The site on human Target of Myb protein 1 poses a mixed chemical problem: its helices expose methionines, leucines and valines among polar groups, many acids and several bases. A binder has to cover this surface while accommodating both kinds of charge.

Target sequence: GPLGSEQIGKLRSELEMVSGNVRVMSEMLTELVPTQAEPADLELLQELNRTCRAMQQRVLELIPQIANEQLTEELLIVNDNLNNVFLRHERFERFRTGQTTKA

Starting minibinder, 92 residues: EEKREEEEKREEKRDEAREALKKLLQAIEELFEARRKGDRKAIRSAARDIRIALNRALEIAEEVGDERLERIVRRFRSALGPYIDEIEREEQ

All structures here are models, and every verdict on binding is a prediction from the modeled interface, not a measurement. Each variant makes its swaps in the incumbent, the best binder so far, and they carry forward only where stated.

## I72S

Binder I72, on helix 3, rests against target V24. With serine, predicted affinity is about the same. S72 only grazes target V24 and E27, suggesting that this hydrophobic contact contributes little.

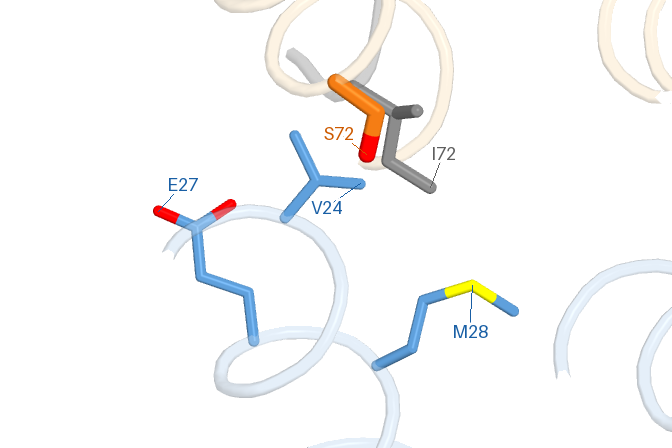
I72S near target V24, E27 and M28, with the old side chain gray, the new orange and target residues blue. The close-ups each come from a single predicted structure, whose polar contacts are dashed; the text follows the consensus of the predictions, so the two can differ.

## R71Y

Binder R71, on helix 3, forms a salt bridge with target E31. The calculation disfavors tyrosine. The variant cannot be placed reliably, so losing the charge pair is only a plausible cause.

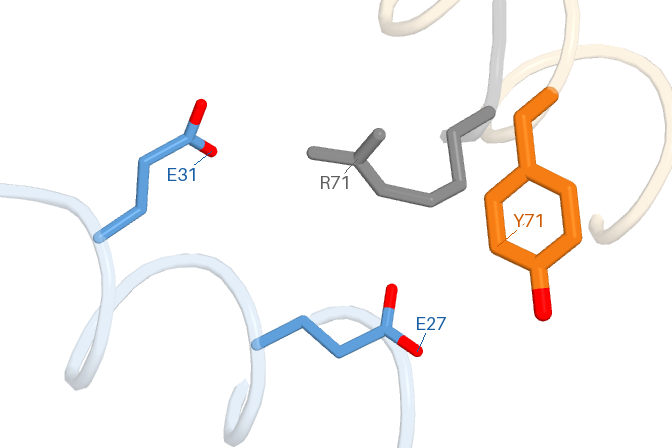
R71Y beside target E27 and E31.

## I28Q

On helix 1, binder I28 touches target T51. Glutamine gives far higher predicted affinity, and this variant becomes the incumbent. Q28 hydrogen-bonds to target N21 and lies against M17 and M55. Binder L31 also reaches target M17, and binder R35 pairs with target E14. The amide probably satisfies a polar group in otherwise greasy surroundings.

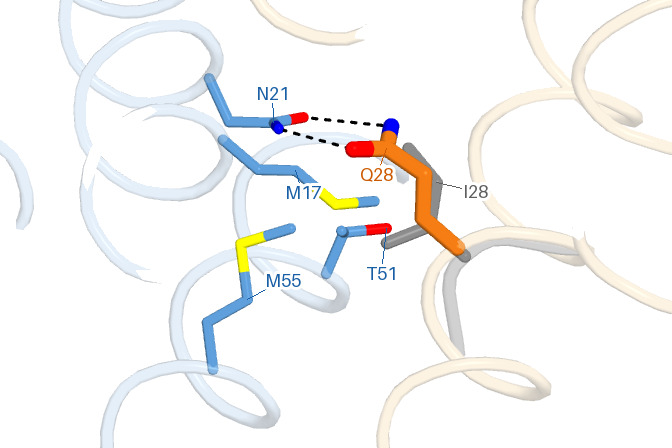
I28Q among target M17, N21, T51 and M55.

## L25G

Binder L25, on helix 1, nestles against target E47, L48 and T51. Glycine is strongly disfavored by the calculation. No dependable arrangement emerges, but removing the side chain likely leaves a cavity and loosens the helix.

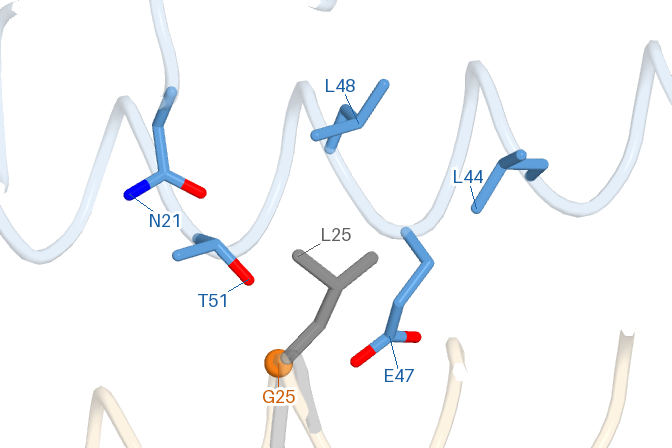
L25G facing target E47, L48 and T51.

## E90D

Binder E90, late in helix 3, pairs with target K10 near the like-charged E6. Aspartate leaves predicted affinity essentially unchanged. D90 keeps both relationships, so a shorter acid apparently suffices.

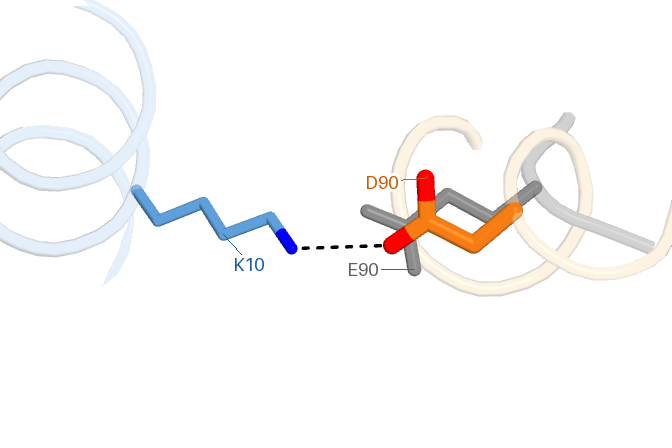
E90D beside target K10.

## K22Y

Binder K22, on helix 1, bridges to target E43 and leans on E47. Predicted affinity is lower with tyrosine. The ring still meets E47 but loses the salt bridge, suggesting that this acidic patch prefers a cation.

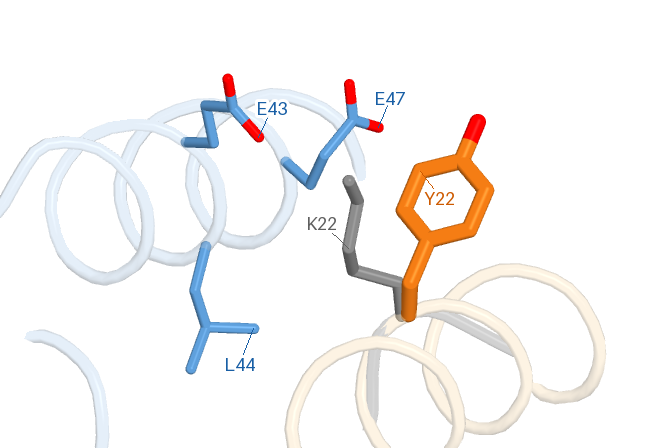
K22Y near target E43, L44 and E47.

## F32Y and R75K

Binder F32, on helix 1, contacts target E14, M17, V18, M55 and R58. Binder R75, on helix 3, pairs with target E27 close to R23. The calculation disfavors the double swap. Y32 hydrogen-bonds to E14 but gives up M17 and V18, while K75 keeps arginine's contacts. Lost hydrophobic burial is the likelier cause, though neither swap is tested alone.

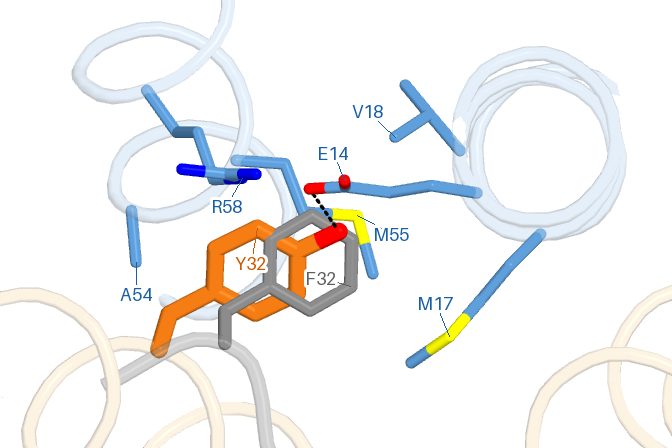
F32Y among target E14, M17, V18, M55 and R58.

## Q28Y

Binder Q28 bonds to target N21 alongside M17 and M55. With tyrosine, predicted affinity is far lower. The model offers no trustworthy placement; a rigid ring may be too bulky for the space glutamine occupies.

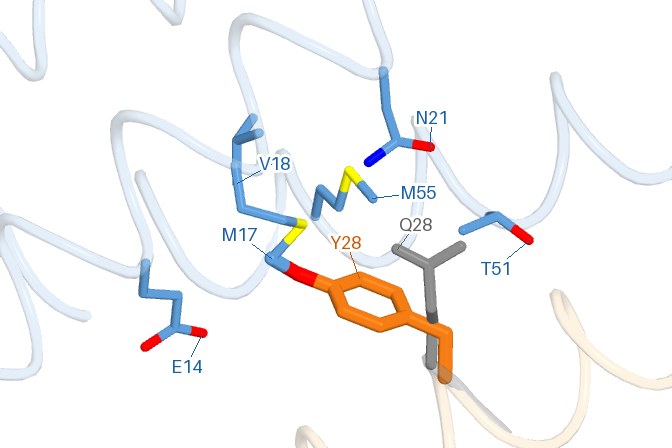
Q28Y among target M17, N21 and M55.

## E90Y

Binder E90 holds its salt bridge to target K10, near E6. Tyrosine is disfavored by the calculation. Y90 merely brushes E6 and loses the bridge. Since aspartate is tolerated, negative charge seems to be what counts.

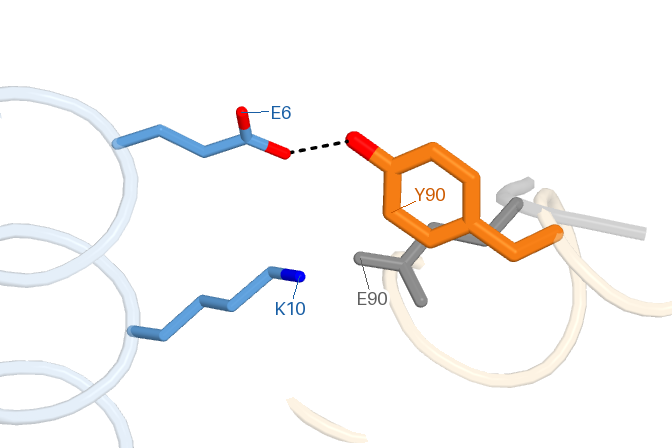
E90Y near target E6 and K10.

## R68K

Binder R68, on helix 3, pairs with target D41. Lysine lowers predicted affinity. K68 makes only glancing contact with target E31, L32 and D41, so the shorter cation may fail to replace arginine's interaction in this incumbent.

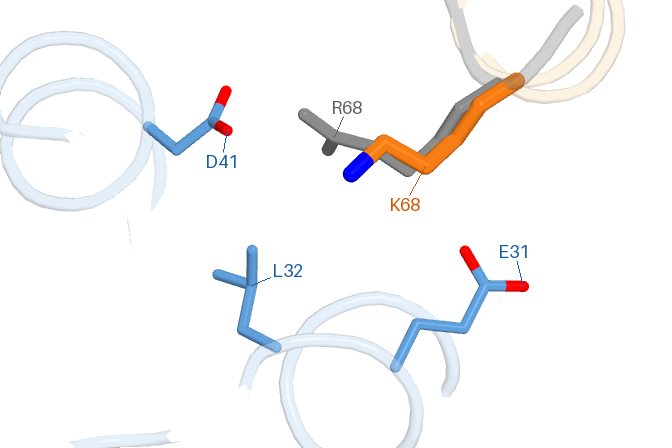
R68K near target E31, L32 and D41.

## R75E

Binder R75 bridges to target E27 but sits near the positive R23. The calculation favors the charge reversal, which enters the incumbent. E75 pairs with R23 and contacts target V24, while binder R71 takes over target E27. Repulsion apparently turns into attraction without leaving E27 unpartnered.

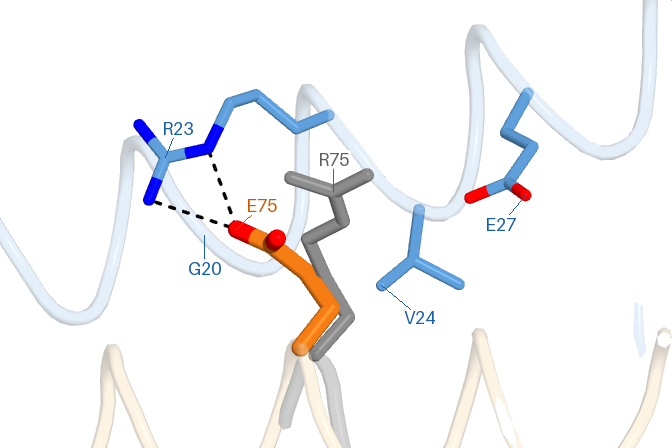
R75E beside target R23, V24 and E27.

## F76I and P82H

On helix 3, binder F76 covers target N21 and V24, while binder P82 has no consistent partner. Together the swaps leave predicted affinity about level. I76 only skims those residues, and H82 finds no lasting contact. The contacts do not clearly explain why the looser fit is tolerated.

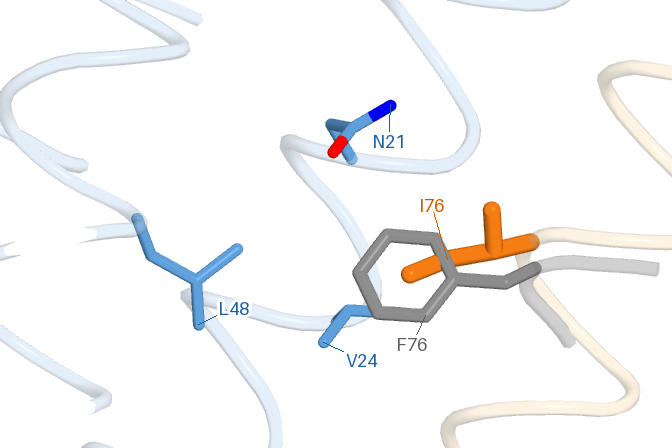
F76I near target N21, V24 and L48.

## E29M and R68P

Binder E29, on helix 1, pairs with target R50 and bonds to the T51 backbone, near the acidic E47. Binder R68 now bridges to target E31. The calculation has no real preference for or against this variant. M29 lies against target T51 and A54, and P68 hardly reaches E31. Relief from repulsion may offset the lost bridges.

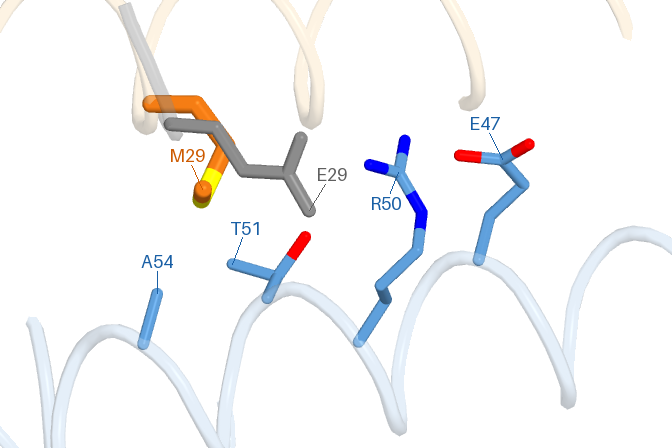
E29M among target E47, R50, T51 and A54.

## I50L and Y83N

Binder I50, on helix 2, grazes target M17, and binder Y83, on helix 3, spans target S13, E14 and M17. Predicted affinity hardly moves. L50 stays peripheral, while N83 keeps M17 and hydrogen-bonds to S13, perhaps making up for the missing ring.

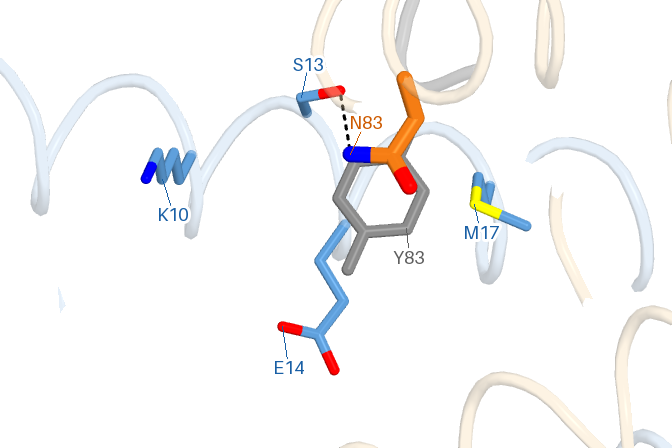
Y83N near target S13, E14 and M17.

## A79N

Binder A79, on helix 3, lightly touches target E16, M17, G20 and R23. Asparagine is disfavored by the calculation. N79 presses on G20 and bonds to R23, but target E27 loses its bridge to binder R71 and lies near binder E75. The added bulk may upset this charge network.

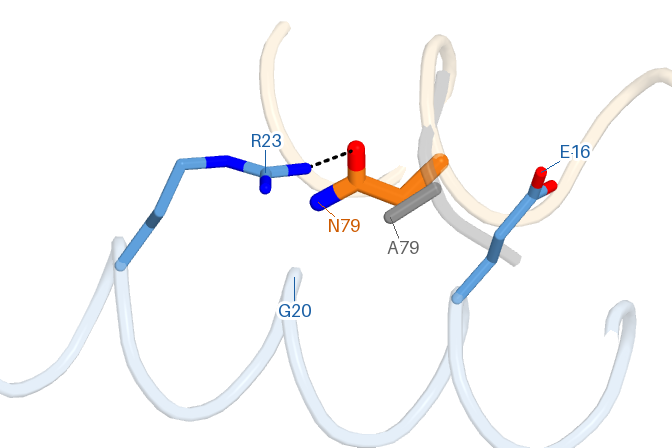
A79N facing target E16, G20 and R23.

## R68S

Binder R68 pairs with target E31 in the incumbent. Serine gives about the same predicted affinity. S68 hydrogen-bonds to E31, which may stand in for the bridge. The contacts do not fully explain why lysine fared worse, though it was tried in an earlier incumbent.

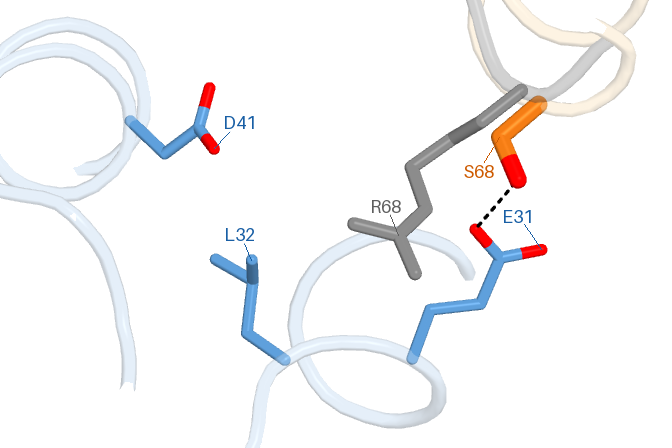
R68S near target E31, L32 and D41.

## F76I

Binder F76, lying over target N21 and V24, is now swapped alone. Predicted affinity is lower. I76 retains V24 but loses N21, suggesting that the ring's reach matters. P82H may have compensated earlier, by no evident contact of its own.

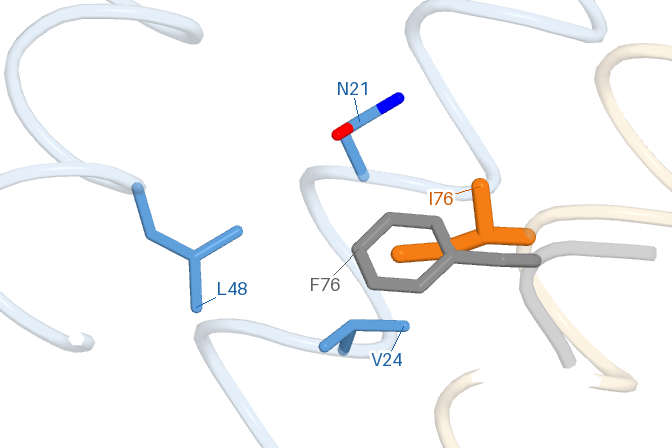
F76I beside target N21, V24 and L48.

## E29K and R35L

Both helix 1 residues face mixed charges: binder E29 pairs with target R50 near E47, and binder R35 pairs with target E14 near R58. The calculation favors this variant, making it the incumbent. K29 lies along target R50 and T51, while L35 contacts E14 and R58, with a backbone hydrogen bond to the latter. Shedding repulsions may outweigh losing the bridges, but neither swap can be credited separately.

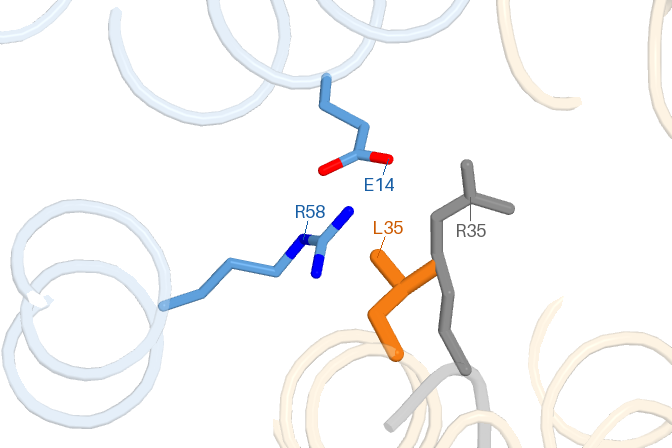
R35L beside target E14 and R58.

## F76Q and A79R

Binder F76 covers target N21 and V24, and binder A79 sits lightly by target G20 and its neighbors. Predicted affinity is lower for the pair. Q76 bonds to N21 but loses V24, while R79 bridges to target E16 and approaches the positive R23. Lost hydrophobic contact, new repulsion or both could be responsible.

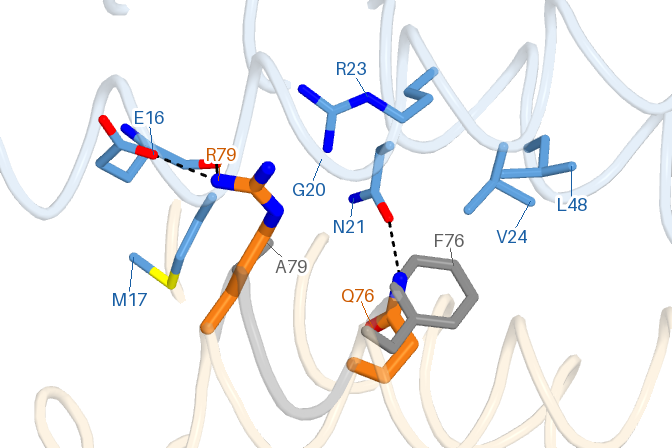
F76Q and A79R among target E16, G20, N21, R23 and V24.

## The resulting design

The best design carries I28Q, E29K, R35L and R75E. Its predicted affinity is far higher than that of the starting binder, and its interface is modeled with confidence.

Final sequence: EEKREEEEKREEKRDEAREALKKLLQAQKELFEALRKGDRKAIRSAARDIRIALNRALEIAEEVGDERLERIVREFRSALGPYIDEIEREEQ

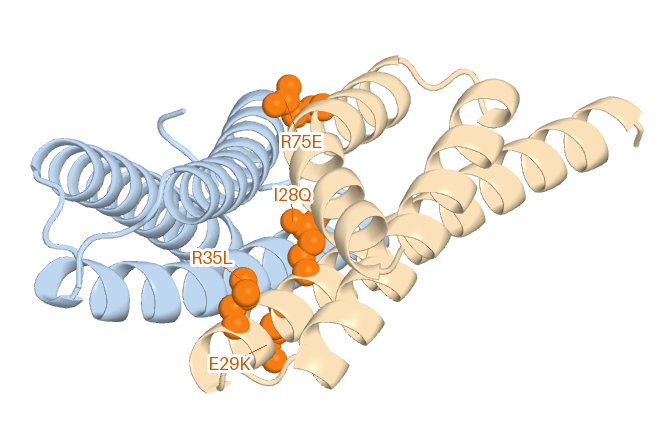
The final complex, with the target pale blue, the binder pale orange and side chains that differ from the start as orange spheres.

The predictions favor an interface carried by binder helices 1 and 3. At its center they prefer glutamine at 28, bonding to target N21, surrounded by hydrophobic side chains: leucine at 25, phenylalanine at 76 and probably phenylalanine at 32. At the edges they favor matched charges, with binder K22 against target E43, binder R71 against target E27 and E31, binder E75 against target R23, and an acid at binder 90 against target K10. Binder K29 and L35 are favored together, while positions 72 and 83 appear more forgiving.

The calculations argue against glycine at 25, tyrosine at 28, tyrosine in place of the charged residues at 22, 71 or 90, and probably bulk at 79. They also suggest avoiding a salt bridge that brings a like charge with it when an alternative removes that repulsion.